A tryptophan on one of the target's helices is the landmark of this binding site, which also includes nonpolar side chains and a loop carrying an aspartate. The target is an Activator of Hsp90 ATPase homologue 1/2-like C-terminal domain-containing protein from unclassified Planctomycetota, and the design is a 69-residue minibinder. All structures and binding outcomes here are model predictions, and experiments might show otherwise.

Target: MTRSTGSQKMSNQDPETVARYEFEVPMEGSAEAVWAALTESTNAWWLADFRILGADSTVTFDAVPGGLLAERGKGGAGLVWYTVQMIVPGRSLHLVGHIAPSWGGPTLTMLQLVIDARGGSTVLRVSDALIGVCTDKQVGFLESGWKQLFTEGLAKYVAAAL

Starting binder: EYEYDPNVEISPYYLGYFRTGFKIYKKYKSSGGDPETRKAFEKVLNELDPNERRMFFSYIKRKEEELNQ

Each step modifies the running best, initially the starting binder, and is compared with it.

The Y14M/K63R variant shows better predicted binding. In the binder's first helix, Met14 keeps the tyrosine's contact with target Phe141 but gives up a hydrogen bond to target Gln138. In the third helix, Arg63 preserves the lysine's salt bridge to target Asp49 and also rests against that residue. Binder Lys23 gains a salt bridge to target Glu152. Either substitution could be responsible, and both are carried forward.

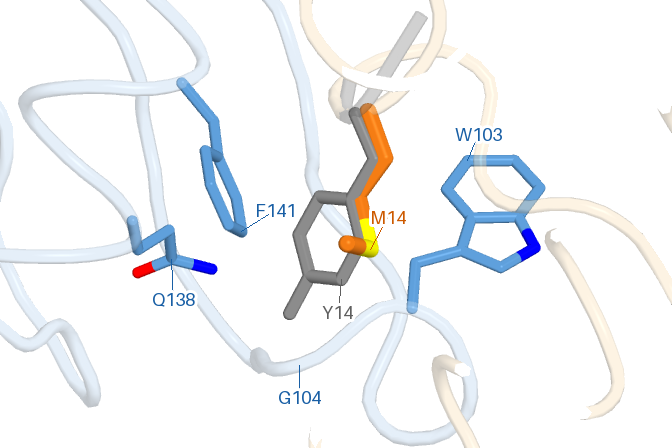
Y14M near target Gln138 and Phe141, with the old side chain gray, the new one orange and target residues blue. Throughout, dashed lines are the polar contacts of just the one model drawn; the text goes by what most predictions agree on, which may be fewer bonds.

Next comes I10M/M14R/R19N, which is expected to bind far more weakly than the running best. The model cannot place it reliably. Previously, the binder's loop residue Ile10 touched target Ile52, Met14 lay against target Phe141, and Arg19 in the first helix paired with target Asp49 and Glu152. Asparagine is probably too short to span those acids, but the three effects cannot be separated.

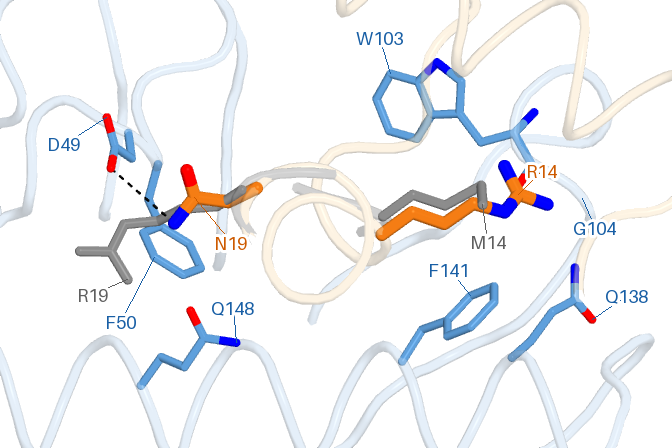
R19N and M14R near target Asp49, Phe141 and Gln148.

The binder bearing R19H falls far behind the running best in the prediction. His19 hydrogen-bonds to target Asp49 and Glu152, where arginine formed salt bridges, and lacks the bond to target Gln148. Binder Tyr13 also loses contact with target Trp81. A mostly neutral histidine may suit these acids less well, at least with this surrounding sequence.

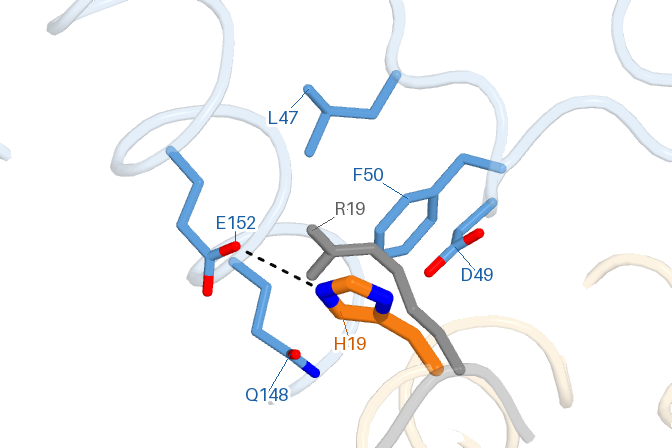
R19H beside target Asp49, Gln148 and Glu152.

Per the model, binding after G16Y/Y17W/E66W drops steeply. Gly16, in the first helix, bonded to target Gln148 through its backbone, whereas Tyr16 presses against target Phe50, Ser144, Gly145 and Gln148. Binder Trp17 still meets target Phe141, but Trp66 in the third helix loses the glutamate's bond to the backbone of target Ala55. Binder Thr20 and Lys23 lose their polar contacts too, so the added bulk may disturb the fit.

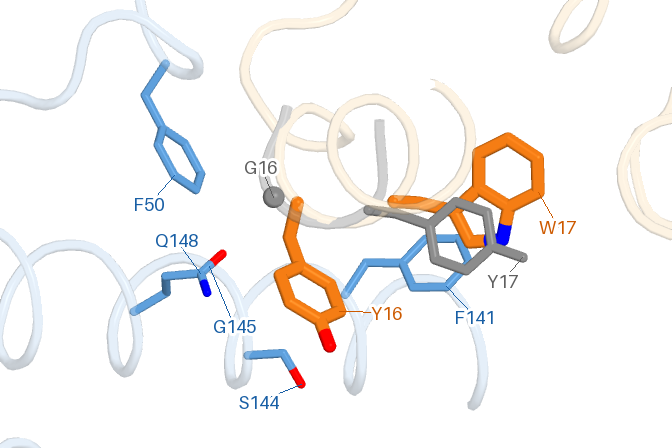
G16Y and Y17W near target Phe141, Gly145 and Gln148.

The P12L variant shows much poorer predicted binding. Pro12, early in the binder's first helix, nestles among target Ile52, Leu79, Trp81 and Trp103. Leucine retains only Ile52 and Trp81, and neighbouring binder Tyr13 loses some contacts. Proline's compact, rigid ring probably fits this nonpolar patch better while shaping the start of the helix.

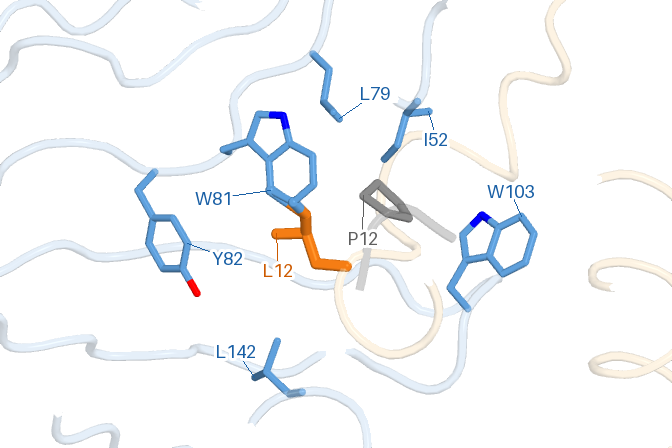
P12L among target Ile52, Leu79, Trp81 and Trp103.

With E9K/I10M/E52D, the binder is expected to bind far more weakly, and no dependable complex emerges. The substitutions reverse the charge of binder Glu9, a loop residue beside target Trp103, unbranch Ile10, and shorten Glu52, which reached from the third helix to form a salt bridge with target Lys137. Any of these could contribute.

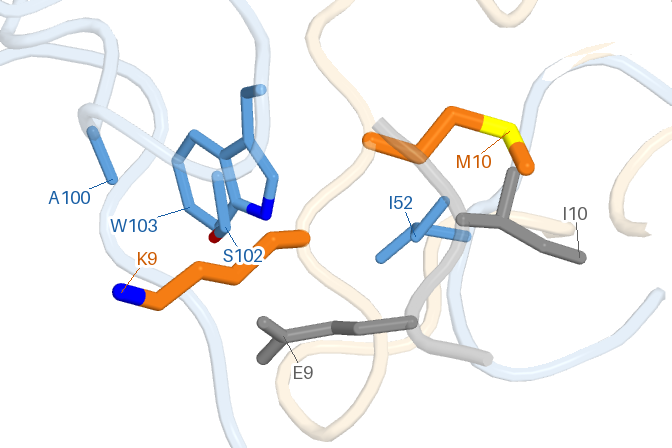
E9K and I10M near target Ile52 and Trp103, with the variant laid onto the earlier design's pose.

The binder bearing Y59F outperforms the running best in the model. Tyr59, in the third helix, hydrogen-bonded to the backbone of target Asp49, while phenylalanine simply leans on that residue. Binder Arg63 now touches target Ala48, and Arg19 touches target Phe50. Removing the hydroxyl may let the binder settle better against this loop, a reminder that a hydrogen bond does not always repay the cost of shedding water. Phe59 is kept.

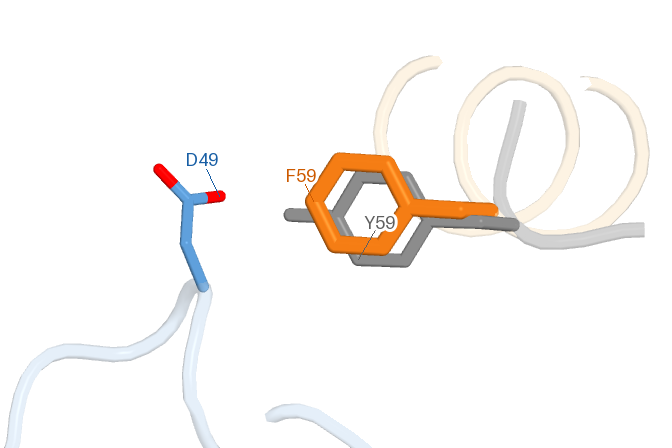
Y59F beside target Asp49.

Modelled binding after E9G/E52R/F59H moves sharply downward, with no trustworthy placement. Glycine cannot reproduce binder Glu9's side-chain chemistry beside target Trp103, and histidine makes position 59 polar again. Binder Arg52 would bring a positive charge toward target Lys137. Repulsion there is plausible, though it is not tested alone.

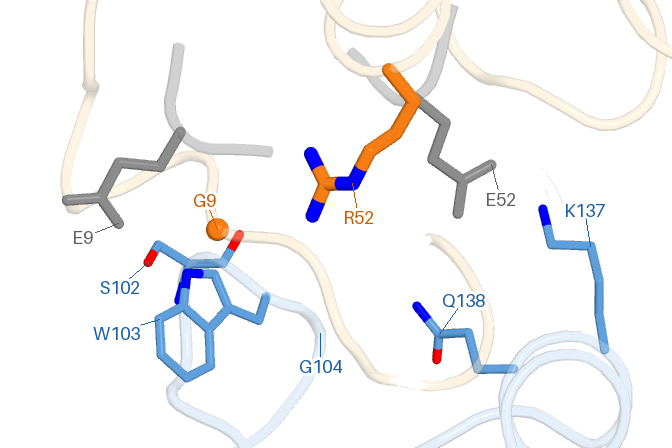
E52R and E9G near target Trp103 and Lys137, with the variant laid onto the earlier design's pose.

The Y17I/K23Q/R62I variant shows much poorer predicted binding. Binder Ile17 still touches target Phe141, but Gln23 in the first helix loses the salt bridge to target Glu152. In the third helix, Ile62 cannot replace arginine's hydrogen bonds to the backbone of target Arg51 and Ile52. These polar losses are a likely cause.

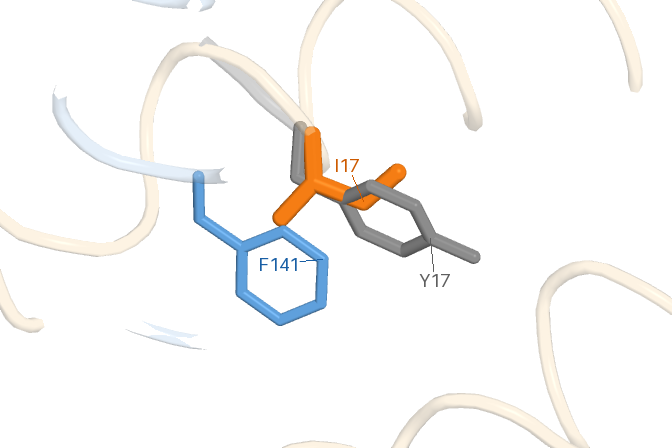
Y17I beside target Phe141.

The R19H/E47K binder is expected to bind about as strongly as the running best. His19 again trades salt bridges for hydrogen bonds to target Asp49 and Glu152, this time also resting on target Gln148. Lys47, in the binder's second helix, keeps the backbone bond to target Lys137 and adds contact with target Phe141. Either Lys47 or the earlier Y59F may explain why histidine is now tolerated. Neither new substitution is retained at this step.

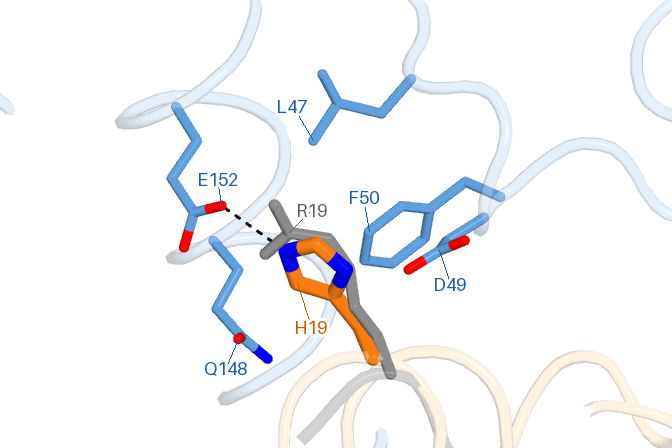
R19H near target Asp49, Phe50, Gln148 and Glu152.

The binder bearing Y13I/Y17V/E52Q greatly underperforms the running best in the model, which finds no convincing arrangement. Tyr13, in the first helix, bonded to the backbone of target Trp81 and touched target Tyr82, Ile99, Trp103 and Leu142. Binder Val17 offers less surface to target Phe141, and neutral Gln52 cannot form a salt bridge with target Lys137. Which change matters most is unresolved.

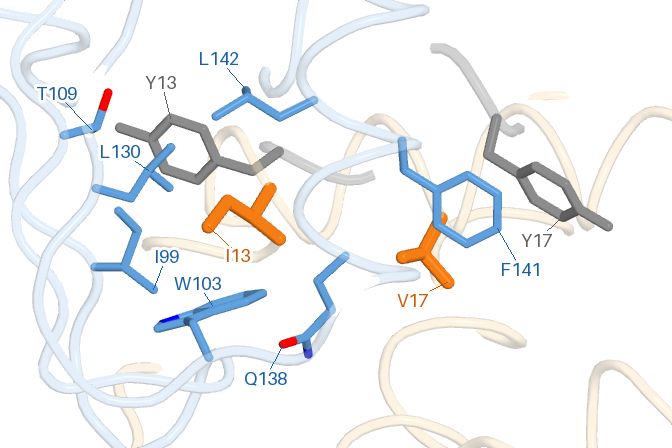
Y13I and Y17V near target Ile99, Trp103 and Phe141.

Per the model, binding after P12F/G16D/E66R falls a long way, and the binder's position is uncertain. A large ring replaces binder Pro12 beside target Trp81, and a charge replaces Gly16 close to target Gln148. Arg66 reverses the charge that faced the backbone of target Ala55. Crowding and mismatched polar groups are both possible.

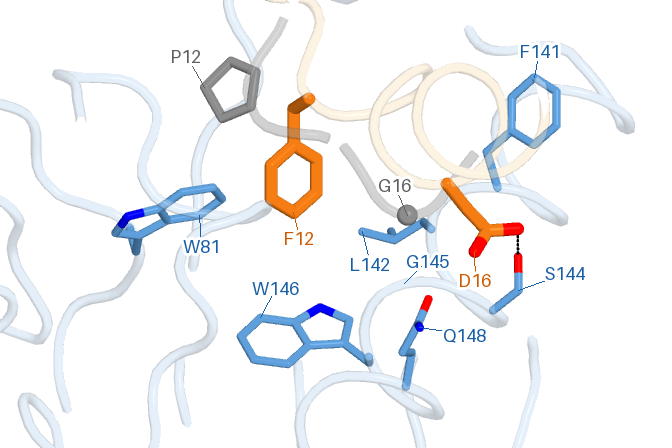
P12F and G16D near target Trp81, Gly145 and Gln148.

The Y13V/R62N variant shows much poorer predicted binding and yields no reliable structure. Both substitutions shorten binder side chains. Valine may fill too little of the space beside target Ile99, and asparagine may not reach the backbone of target Arg51 and Ile52.

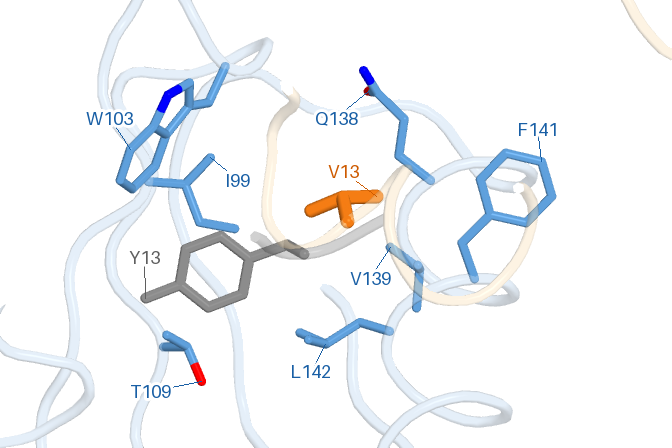
Y13V near target Ile99, Trp103 and Leu142.

With R63V/E66W, the binder is expected to bind far more weakly than the running best. Val63 only grazes target Asp49, and the salt bridge is gone. Binder Trp66 rests on target Ala48 and Ala55 without glutamate's backbone bond. Nonpolar contact appears to be a poor exchange for polar pairing along this loop.

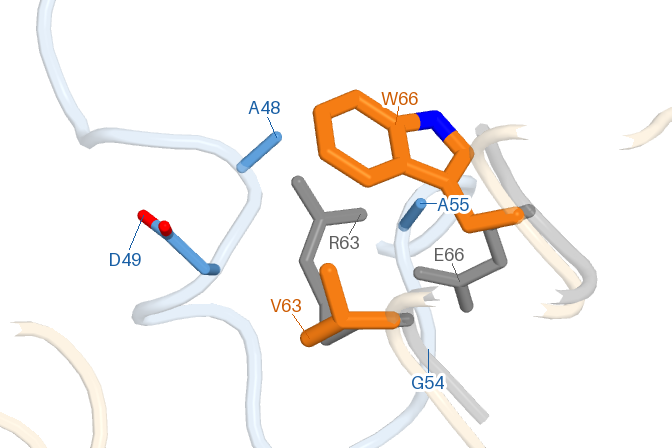
E66W and R63V near target Ala48, Asp49 and Ala55.

The binder bearing Y13I/R19H/R54L outperforms the running best in the prediction. Ile13 touches target Ile99 and Gln138, giving up tyrosine's broader contacts and its bond to target Trp81. His19 again hydrogen-bonds to target Asp49 and Glu152. Position 54, in the binder's third helix, has no lasting target contact as either arginine or leucine. The contacts do not explain the gain. Y13I and R19H both appeared in much weaker variants, so their effects seem to depend on context. All three substitutions are carried forward.

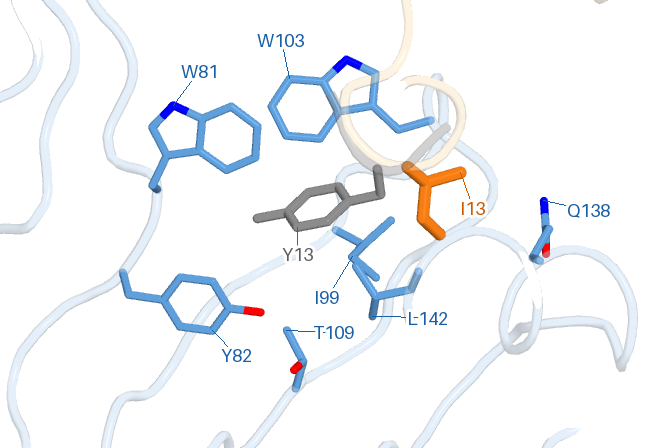
Y13I near target Trp81, Ile99 and Gln138.

Modelled binding after I13G/L15F/R62M declines steeply, without a dependable complex. Glycine removes the binder side chain that met target Ile99. Phenylalanine may crowd the place where Leu15, in the first helix, fitted among target Phe50, Ile52 and Trp81. Methionine lacks binder Arg62's hydrogen-bond donors. No single cause can be assigned.

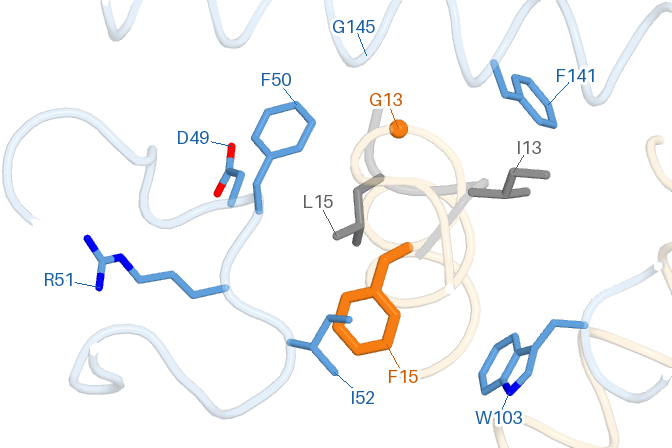
L15F and I13G near target Phe50, Ile52 and Trp103.

The E66L variant shows much poorer predicted binding. Leucine still touches target Ala55 but cannot hydrogen-bond to its backbone. Binder Arg62 also loses its bond to target Arg51, and Arg63 its contact with target Ala48. This lone substitution suggests that Glu66 helps hold the third helix against the loop.

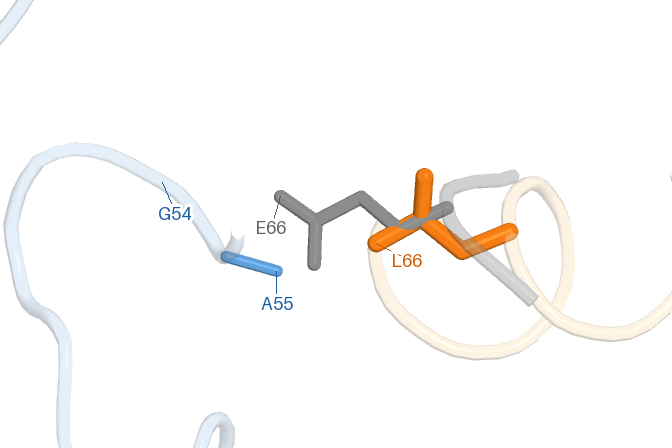
E66L beside target Gly54 and Ala55.

The I10L binder is expected to bind far more weakly than the running best, and the model cannot position it with confidence. Ile10 lay against target Ile52, and leucine differs only in where it branches. Since both Met10 variants also fared badly, branching next to the backbone may shape this binder loop or its fit.

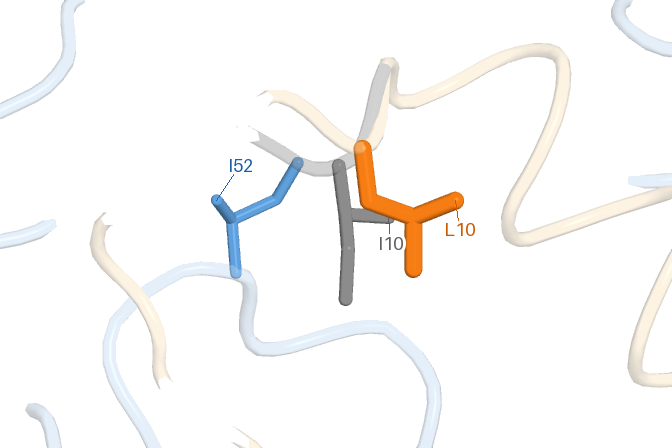
I10L beside target Ile52.

The best design overall carries Y13I/Y14M/R19H/R54L/Y59F/K63R. It is predicted to bind far better than the starting binder, with a confidently modelled interface.

Final binder: EYEYDPNVEISPIMLGYFHTGFKIYKKYKSSGGDPETRKAFEKVLNELDPNERLMFFSFIKRREEELNQ

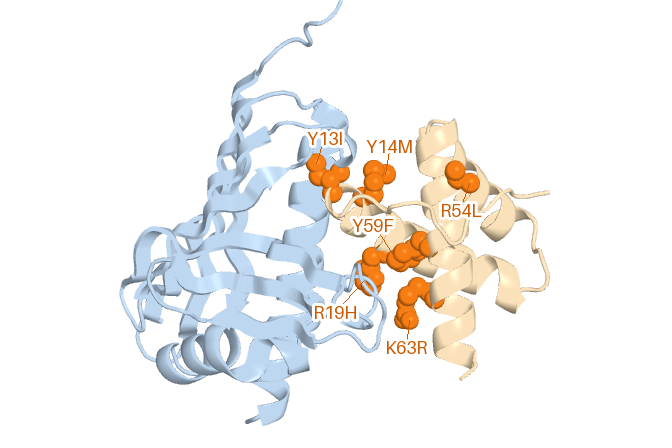
The final complex, with the target pale blue, the binder pale orange and side chains that differ from the start as orange spheres.

For this target, the predictions favor closely fitted nonpolar side chains flanked by polar anchors. Binder Ile10, Pro12 and Leu15 cover the patch formed by target Phe50, Ile52, Trp81 and Trp103, and the case for keeping Ile10 and Pro12 rests on single substitutions. Binder Ile13 meets target Ile99, while Met14 and Tyr17 meet target Phe141. Position 16 appears best left as glycine.

Around that core, the model favors hydrogen-bond donors or positive charges at binder positions 19, 23 and 63, facing target Asp49 and Glu152, although the choice of histidine or arginine at 19 depends on context. It prefers phenylalanine to tyrosine at 59 and glutamate at 66 for the backbone of target Ala55. Binder Arg62, facing the same loop, and Glu52, facing target Lys137, also look worth keeping, though they were changed only in combinations. The predictions argue against adding bulk at 12 or 16, shrinking 13 below isoleucine, and trading the polar anchors for nonpolar surface.